# Designing a minibinder against 3-hydroxyisobutyrate dehydrogenase

The surface this binder covers is a patchwork of helices and loops, with a little strand, on 3-hydroxyisobutyrate dehydrogenase from Bacillales. Prolines and other nonpolar residues lie there among acidic and basic side chains. The binder is a helical protein of 78 residues. All structures and binding changes described here come from computational prediction, and none has been measured in a laboratory.

Target sequence: MKLGFIGFGEAAFELSVGLKQEGLEKILAHDVMLDHPTFGPQIKERAIQAQVELRSDPEGVLNEVDVVMVAVPADKAYEVSEVLKLHLKKDCIYVDVSASTPVVKQNINKNIQEKKAFFVDAAMLGPLPVYKHKVPISASGNGVDRLIALMTPYGMDITKVSENPGDASAIKLVRSIYMKGVAALYLELLEAAHEFNIEELVLDSISETMDSKSFKETMNRLVTGTSIHALRRSIELDGSIQMLEASNLNSVMSKAAKNKLERLATFNLKEKFKGQKPNHWLEVIKACKEENTIVRS

Starting binder: MKKITEEEYQDFLDFMNGYAGVDTSAMSKYELAEYYYLVAIGKWSPVYDDSDEIEAILDAIPEWREGVNEVYEQLLNR

Predicted starting complex, target first:
Amino acid sequence: MKLGFIGFGEAAFELSVGLKQEGLEKILAHDVMLDHPTFGPQIKERAIQAQVELRSDPEGVLNEVDVVMVAVPADKAYEVSEVLKLHLKKDCIYVDVSASTPVVKQNINKNIQEKKAFFVDAAMLGPLPVYKHKVPISASGNGVDRLIALMTPYGMDITKVSENPGDASAIKLVRSIYMKGVAALYLELLEAAHEFNIEELVLDSISETMDSKSFKETMNRLVTGTSIHALRRSIELDGSIQMLEASNLNSVMSKAAKNKLERLATFNLKEKFKGQKPNHWLEVIKACKEENTIVRS
Amino acid sequence: MKKITEEEYQDFLDFMNGYAGVDTSAMSKYELAEYYYLVAIGKWSPVYDDSDEIEAILDAIPEWREGVNEVYEQLLNR
């Protein structure tokens, strides 16, 4: 099995070193910065260290490989796919490991399918300097099963998400909504708790609720309950907002939550669910999708 | 750590804003130091650019955080 890289920076270097240690014999690479006065020497030094064969153009890689990993910046990934498809062979597995968005991955896939090659949208879920070739990869697209069969013997950690390009890349962005959003919420609530010298009492109260059930159970209760109580809960946030503003504290997260719940209330889900909280959050999300379609039309 | 020349710093900015597609204009001087150091030692890639991952790397390798702090001291004087 022959592996190629388009883009031979730190990510491709770490993957190559690890894969070579696992016995992968042939790795080829091309990088557009090969002749750059500052970064070209670094690319060449890495290739020597990893025993990777550099090629002067993408054709020199694509003509020889069964799998090509495209490790380029997110804003270059689509245009790179337009160049590479000119040389892409039928049945080659084209793996995009860039941080590009799901829409970009879908558009790259269209280019790859024109050549009857296999596409993999690959999202790396951890730092390569720490994990090297064992970095957890979530993968989607029509090439995933083939990629797993070829690369798992060399120690790569690949989990199939779906057949749909973009789904693997979406996981990171969806996770980020929660992780960054809840951090911002914590900052707002902790500023208030500190202002009133009630930090430990507030944290103990919240911890009791959040630690008594799993995250998924608590999330489900909050989403399903809020679906039938949205208007009332949005109004209840007025007290929190007033407290923050009277203390000269920023209230952006509480206001955003209020606005989100007001919008939800316009869907009249209490009436749709006949006053009963649904059992599962997916019922709420499906109902919201139906109401958004009616409103837009 | 060697003094960062104006040419080296501008090459770094051109790499980040140009090739890597990462806007440095909103970064703090400490964030710039994190990126500069990791780029300078060849341990950063736009493929895995995420502030959580950068933090995880620097927490796992304390000598790299020391290098970041040395870059940061130089950037304070610019």

Each round alters the best design so far, called the parent sequence, and is compared with it.

## The central loop and its flanking helices

What happens in round 1, with Asp11Glu + Tyr48Val + Ile61Phe? Result: predicted affinity rises, and this becomes the parent sequence. In the binder's first helix, Asp11 only grazes target Thr38, while the longer Glu11 packs against it and forms a hydrogen bond. In the central loop, Val48 gives up the tyrosine's contacts with target Glu10, Ala11 and Pro129, keeps Leu128 and adds Met124. Binder Phe61 and Lys43 now lie against Pro129. Extra reach and the pairing of an aromatic ring with proline may both help, but no single change can be credited.

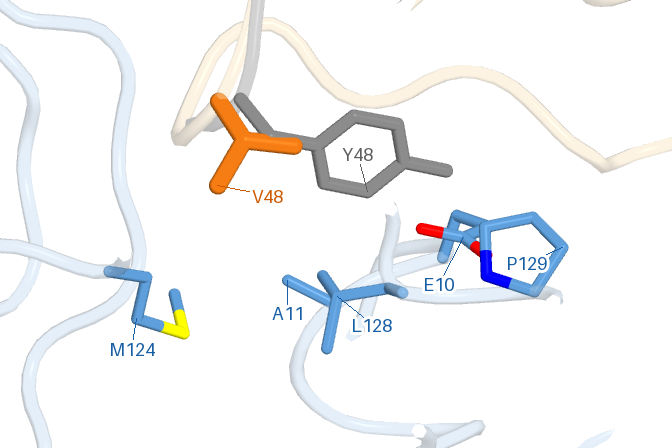
Tyr48Val beside target Glu10, Ala11, Met124, Leu128 and Pro129, with the old side chain gray, the new one orange and target residues blue. Only one of the repeated predictions is pictured each time, with dashes for its possible hydrogen bonds; a bond that most other predictions lack is treated as absent in the text.

Does Ala20Ile, in the first helix, make a difference in round 2? Result: it is predicted to be neutral and is not kept. Like alanine, isoleucine only brushes target Pro73 and Asp75, so the added bulk seems to find little to rest on.

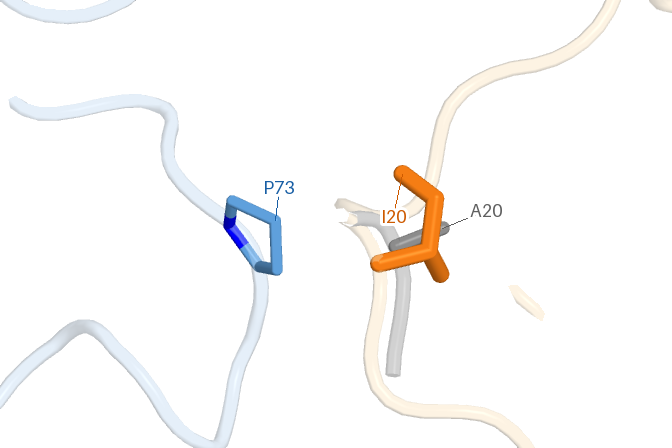
Ala20Ile near target Pro73.

How does Ala56Glu + Ile57Thr + Asn77Lys fare in round 3? Result: computed binding stays about level, and the parent sequence stands. In the third helix, Glu56 packs on target Pro127, which alanine hardly reaches, while Thr57 lets go of Pro127 and keeps Pro129. Binder Glu53 gains a salt bridge to target Lys172, but binder Val47 loses Met124. Position 77 makes no lasting contact either way. Gains and losses may simply cancel.

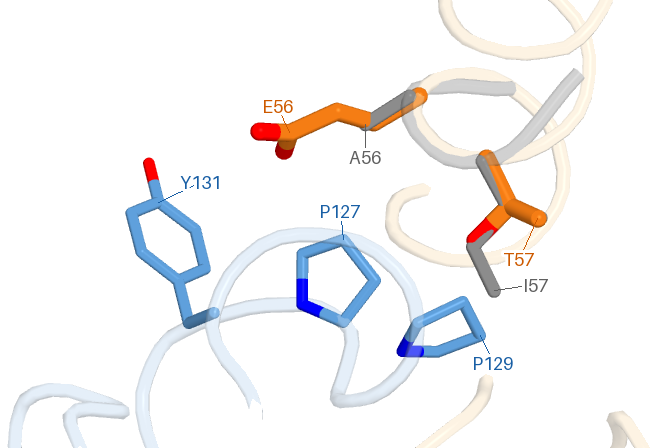
Ile57Thr and Ala56Glu with target Pro127, Pro129 and Tyr131.

## The first helix and the loop around position 42

What does Phe15Asp do in round 4? Result: predicted affinity falls sharply, and the change is dropped. Binder Phe15 rests against target Phe39. Aspartate still touches that ring and adds a hydrogen bond to target His36, but a small charged group is probably a poor substitute for aromatic packing. More distant contacts go too, including the backbone hydrogen bond from binder Gly18 to target Lys76.

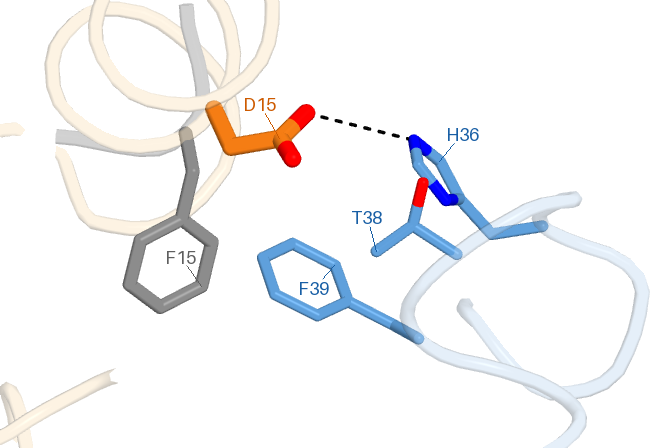
Phe15Asp with target His36, Thr38 and Phe39.

And Tyr19Trp + Gly42Trp + Trp64Asn, in round 5? Result: this is expected to be a much weaker binder, so it is set aside. Trp19 keeps the tyrosine's contacts with target Pro73 and Lys76 but trades Met33 for Val32 and Val72. Trp42 lies on target Pro129 and lacks the glycine's backbone hydrogen bond to Arg46, while Asn64, in the fourth helix, leaves Pro129. Binder Lys43 picks up the bond to Arg46 but loses both Pro129 and its salt bridge to target Glu14. The loop appears disturbed, though any of the changes could be responsible.

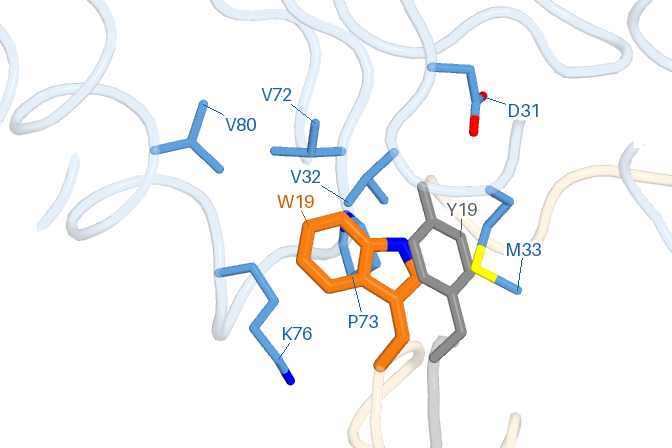
Tyr19Trp among target Val32, Met33, Val72, Pro73 and Lys76.

Round 6 brings Gly42Trp + Glu53Thr + Phe61Ile; what follows? Result: computed binding goes far down, and the parent sequence remains. The model cannot place this binder reliably, so only the old contacts can be read. Gly42 bonds through its backbone to target Arg46, Glu53 lies along target Gly126 and Pro127 with a hydrogen bond to the Gly126 backbone, and Phe61 covers Pro129. Disturbing these together may be too much.

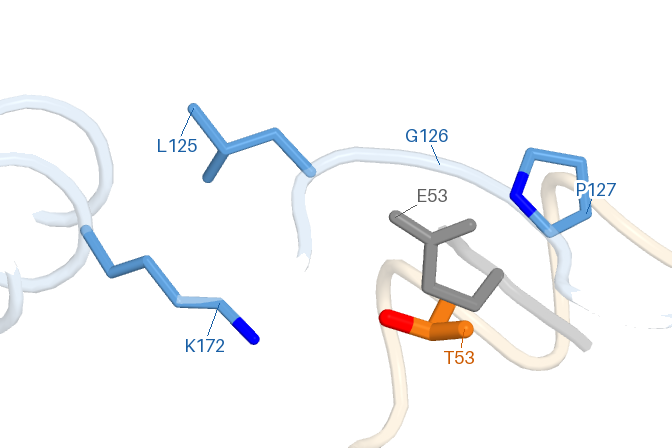
Glu53Thr with target Gly126, Pro127 and Lys172.

## The second and third helices and the adjoining loops

What comes of Val39Tyr + Ala56Glu + Ile57Thr in round 7? Result: the combination is predicted to be beneficial and becomes the parent sequence. In the second helix, Val39 only skims target Gln42, whereas Tyr39 packs on target Phe39, as binder Glu11 now does too. Glu56, Thr57 and the Glu53 salt bridge behave as in round 3, while the bonds from binder Gly18 to Lys76 and binder Asp50 to Lys180 lapse. The comparison points to the new aromatic contact as the likely gain, although round 3 also carried Asn77Lys.

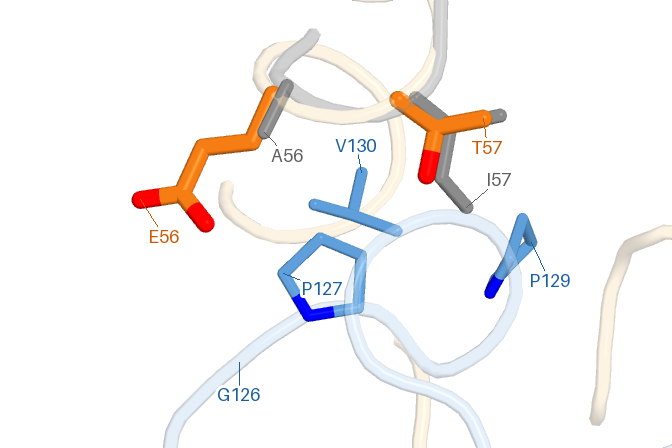
Ile57Thr and Ala56Glu with target Gly126, Pro127, Pro129 and Val130.

What is the effect of Lys43Asn in round 8? Result: predicted affinity drops steeply, so lysine stays. This loop lysine forms a salt bridge with target Glu14 and packs on Pro129. Asparagine, shorter and uncharged, scarcely reaches either, which suggests that the site rewards both length and positive charge.

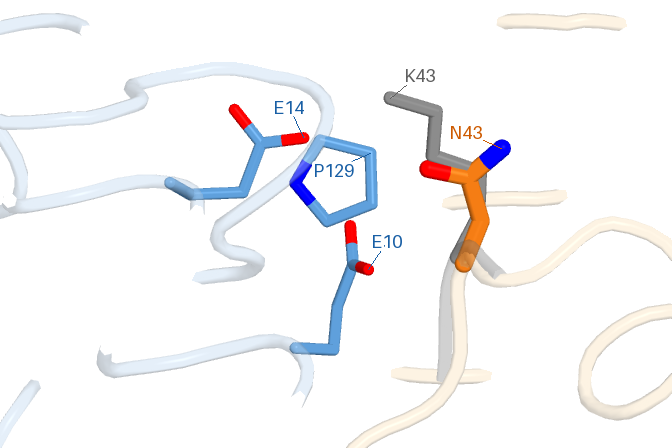
Lys43Asn with target Glu10, Glu14 and Pro129.

How about Gly42Tyr + Lys43Asn + Asp49Trp in round 9? Result: the set is predicted to be strongly deleterious and is discarded. Asn43 forms a backbone hydrogen bond to target Arg46, but the Glu14 salt bridge is gone again. Tyr42 hardly meets Arg46, and Trp49 loses the aspartate's faint touch on target Pro127. Lys43Asn alone could explain the outcome, so we learn little about the aromatic residues.

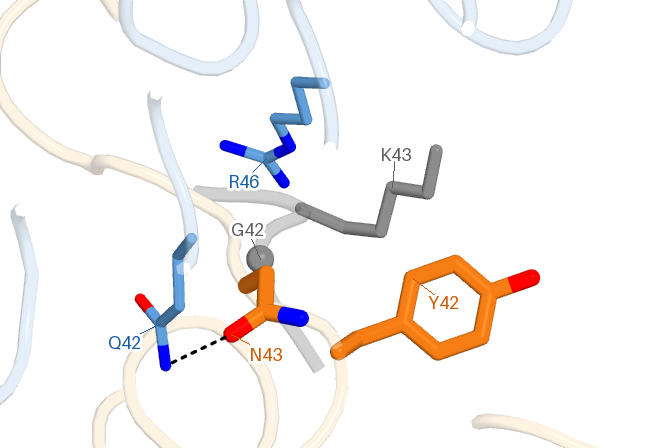
Lys43Asn and Gly42Tyr near target Gln42 and Arg46, with the old binder laid onto the new pose.

What does Gly21Ile, just past the first helix, do in round 10? Result: computed binding goes down a long way, and glycine is retained. Gly21 only brushes target Asp75, while isoleucine packs on Asp75 and Lys76. Meanwhile binder Tyr19 loses its packing on target Pro73 and its backbone bond to Lys76. The turn may need glycine's small size or flexibility, and a new contact can evidently come at a neighbour's expense.

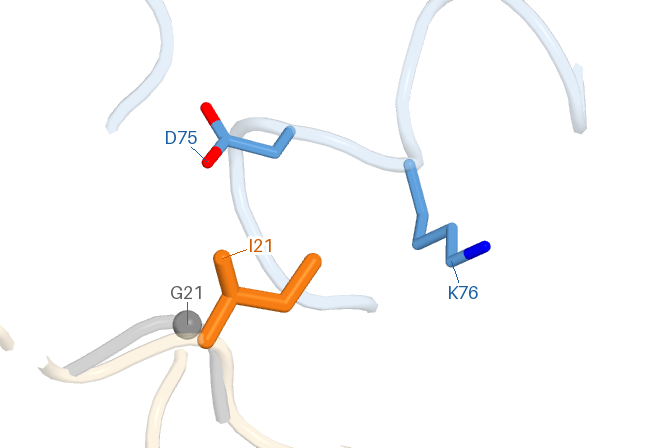
Gly21Ile with target Asp75 and Lys76.

## Along the central loop

Where does Tyr39Leu + Val47Ile + Asp50Met lead in round 11? Result: a much weaker binder is expected, and the parent sequence is unchanged. Leu39 loses the tyrosine's contact with target Phe39, and binder Glu11 slips off that ring too. Ile47 keeps target Ala71 and Val72, exchanges Val97 for Pro73 and adds a backbone hydrogen bond with Ala99. Met50 loses the aspartate's slight contact with target Lys172. Losing Tyr39 is a plausible cause, consistent with round 7, but it is not isolated.

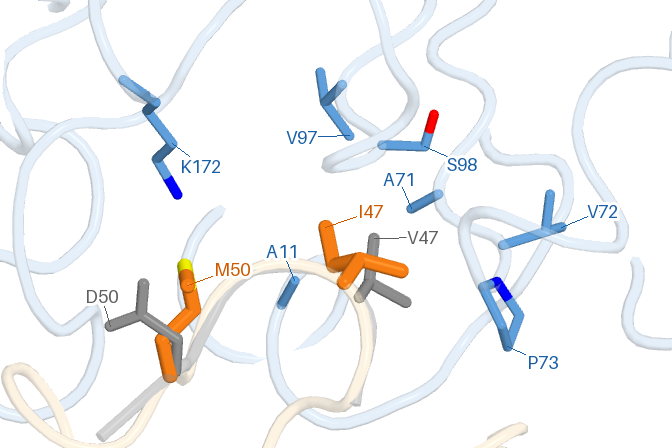
Val47Ile and Asp50Met with target Ala71, Val72, Pro73, Val97 and Lys172.

What should we expect from Tyr19Thr + Gly21Asn + Val47Phe in round 12? Result: predicted affinity falls heavily, and none of the changes is kept. No trustworthy arrangement of the complex emerges. Threonine may be too short to span target Met33 and Pro73 as Tyr19 does, asparagine replaces the glycine near Asp75, and phenylalanine may crowd the valine's site at Ala71, Val72 and Val97. These possibilities cannot be separated.

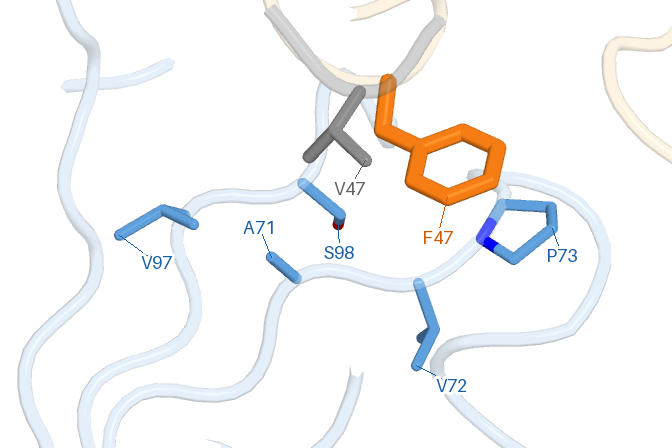
Val47Phe with target Ala71, Val72, Pro73 and Val97.

How does round 13 turn out, with Gly18Asn + Ser28Thr + Val47Ala? Result: computed binding hardly moves, and the parent sequence holds. Position 18 still only grazes target Lys76, and position 28 has no steady partner. Ala47 keeps target Ala71 and Val72 and bonds to the Ala99 backbone. It loses Val97, but binder Val48 picks up that residue along with Ala11, perhaps compensating for the smaller side chain.

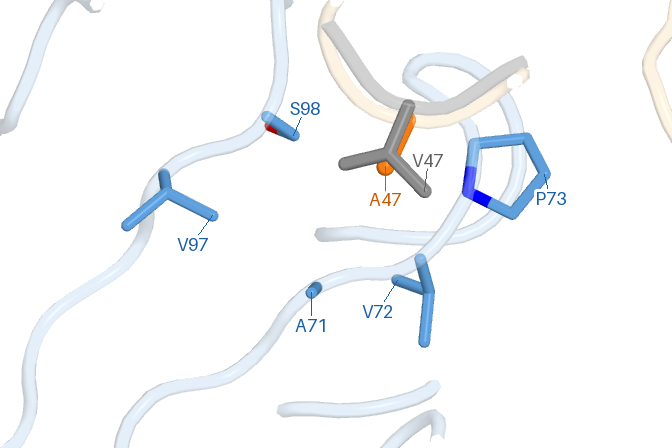
Val47Ala with target Ala71, Val72, Pro73 and Val97.

Does Trp44Tyr matter in round 14? Result: predicted affinity rises, giving a new parent sequence. Both rings make only glancing contact with target Glu10, so the local contacts do not explain the gain. Elsewhere, binder Gly18 regains its bond to target Lys76 and binder Glu56 packs on and hydrogen bonds to target Tyr131, while binder Ser45 leaves Ala11. The smaller ring may let the binder settle differently.

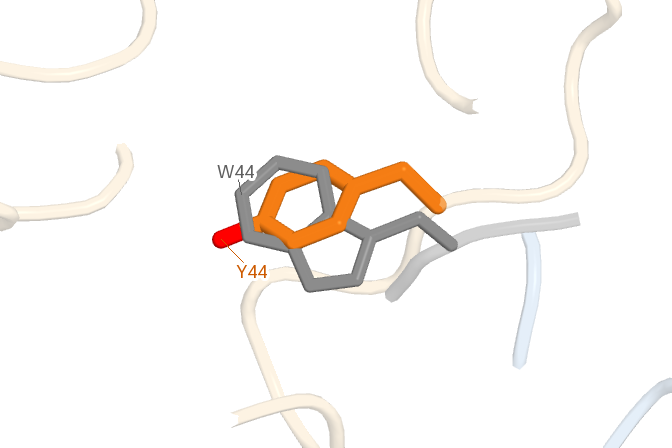
Trp44Tyr, with no target residue close enough to be drawn.

What does round 15 show for Glu11Tyr + Lys43Asp + Ser45Arg? Result: the changes are predicted to be highly deleterious and are left behind. The binder's placement is too uncertain to give new contacts. In the parent sequence, Glu11 engages target Thr38 and Phe39, Ser45 packs on Glu10, and Lys43 pairs with Glu14. Aspartate at 43 would set one negative charge against another, a reasonable suspect after round 8, though the other changes may contribute.

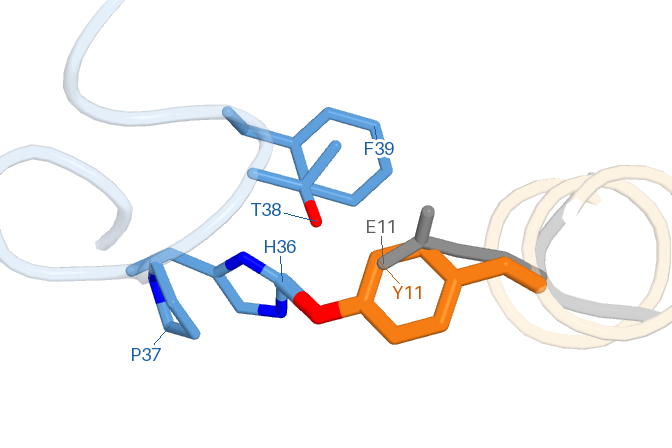
Glu11Tyr with target His36, Pro37, Thr38 and Phe39.

## The approach to the third helix

Does the extra carbon of Val48Ile count in round 16? Result: the change is predicted to be neutral, so valine stays. Isoleucine keeps target Met124 but loses Leu128, and binder Glu56 stops packing on Tyr131. Either branched nonpolar side chain seems to suit this nonpolar patch.

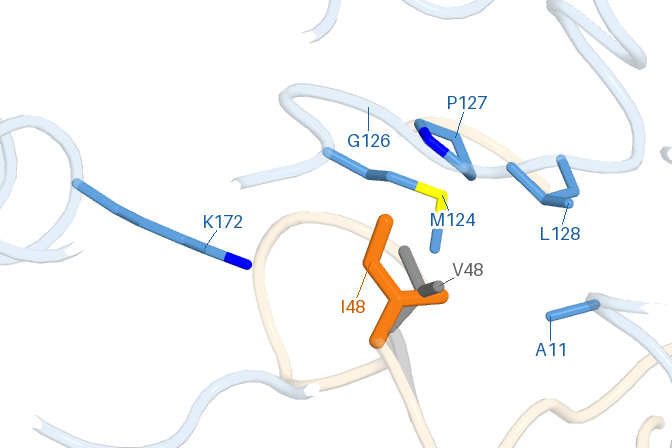
Val48Ile with target Met124, Leu128 and neighbouring residues.

What about Asp52Glu in round 17? Result: predicted affinity is essentially unchanged, and aspartate is kept. Both acids form the salt bridge to target Lys180, whose flexible side chain can probably accommodate either length. Binder Glu56 again loses its packing on Tyr131 without apparent cost.

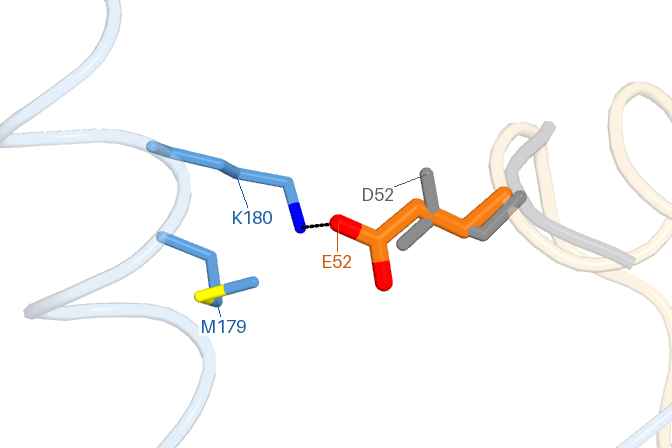
Asp52Glu with target Met179 and Lys180.

## The interface as a whole

The best design is that of round 14, carrying Asp11Glu + Val39Tyr + Trp44Tyr + Tyr48Val + Ala56Glu + Ile57Thr + Ile61Phe. It is expected to be a far stronger binder than the starting design, and its interface is modelled with confidence.

Final binder: MKKITEEEYQEFLDFMNGYAGVDTSAMSKYELAEYYYLYAIGKYSPVVDDSDEIEETLDAFPEWREGVNEVYEQLLNR

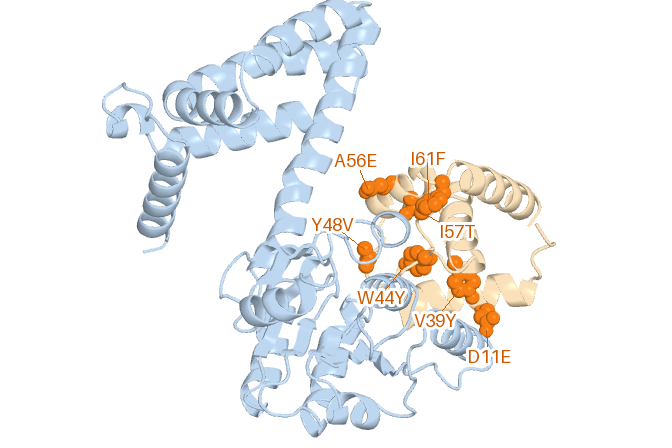
The final complex, with the target pale blue, the binder pale orange and the side chains that differ from the start as orange spheres.

What does this target want from a binder? The predictions favor aromatic packing around target Phe39, from binder Phe15 and probably Tyr39, with Glu11 reaching Thr38. They favor a long, positive side chain at binder position 43 facing target Glu14, and tyrosine over tryptophan at 44. Binder Tyr19 lies on target Met33 and Pro73, with glycine preferred nearby at 21. Compact nonpolar residues at binder positions 47 and 48 suit the patch from target Ala71 and Val97 to Met124.

The favored design also places the acids Asp52 and Glu53 opposite target Lys180 and Lys172, and covers target Pro127 and Pro129 with Glu56, Thr57, Phe61 and Trp64, though most of these were never changed alone. The clearest things the predictions argue against are aspartate at binder position 15, loss of the lysine at 43 and bulk at 21. Large rings at 42 or 47 also call for caution, although they appear only alongside other changes.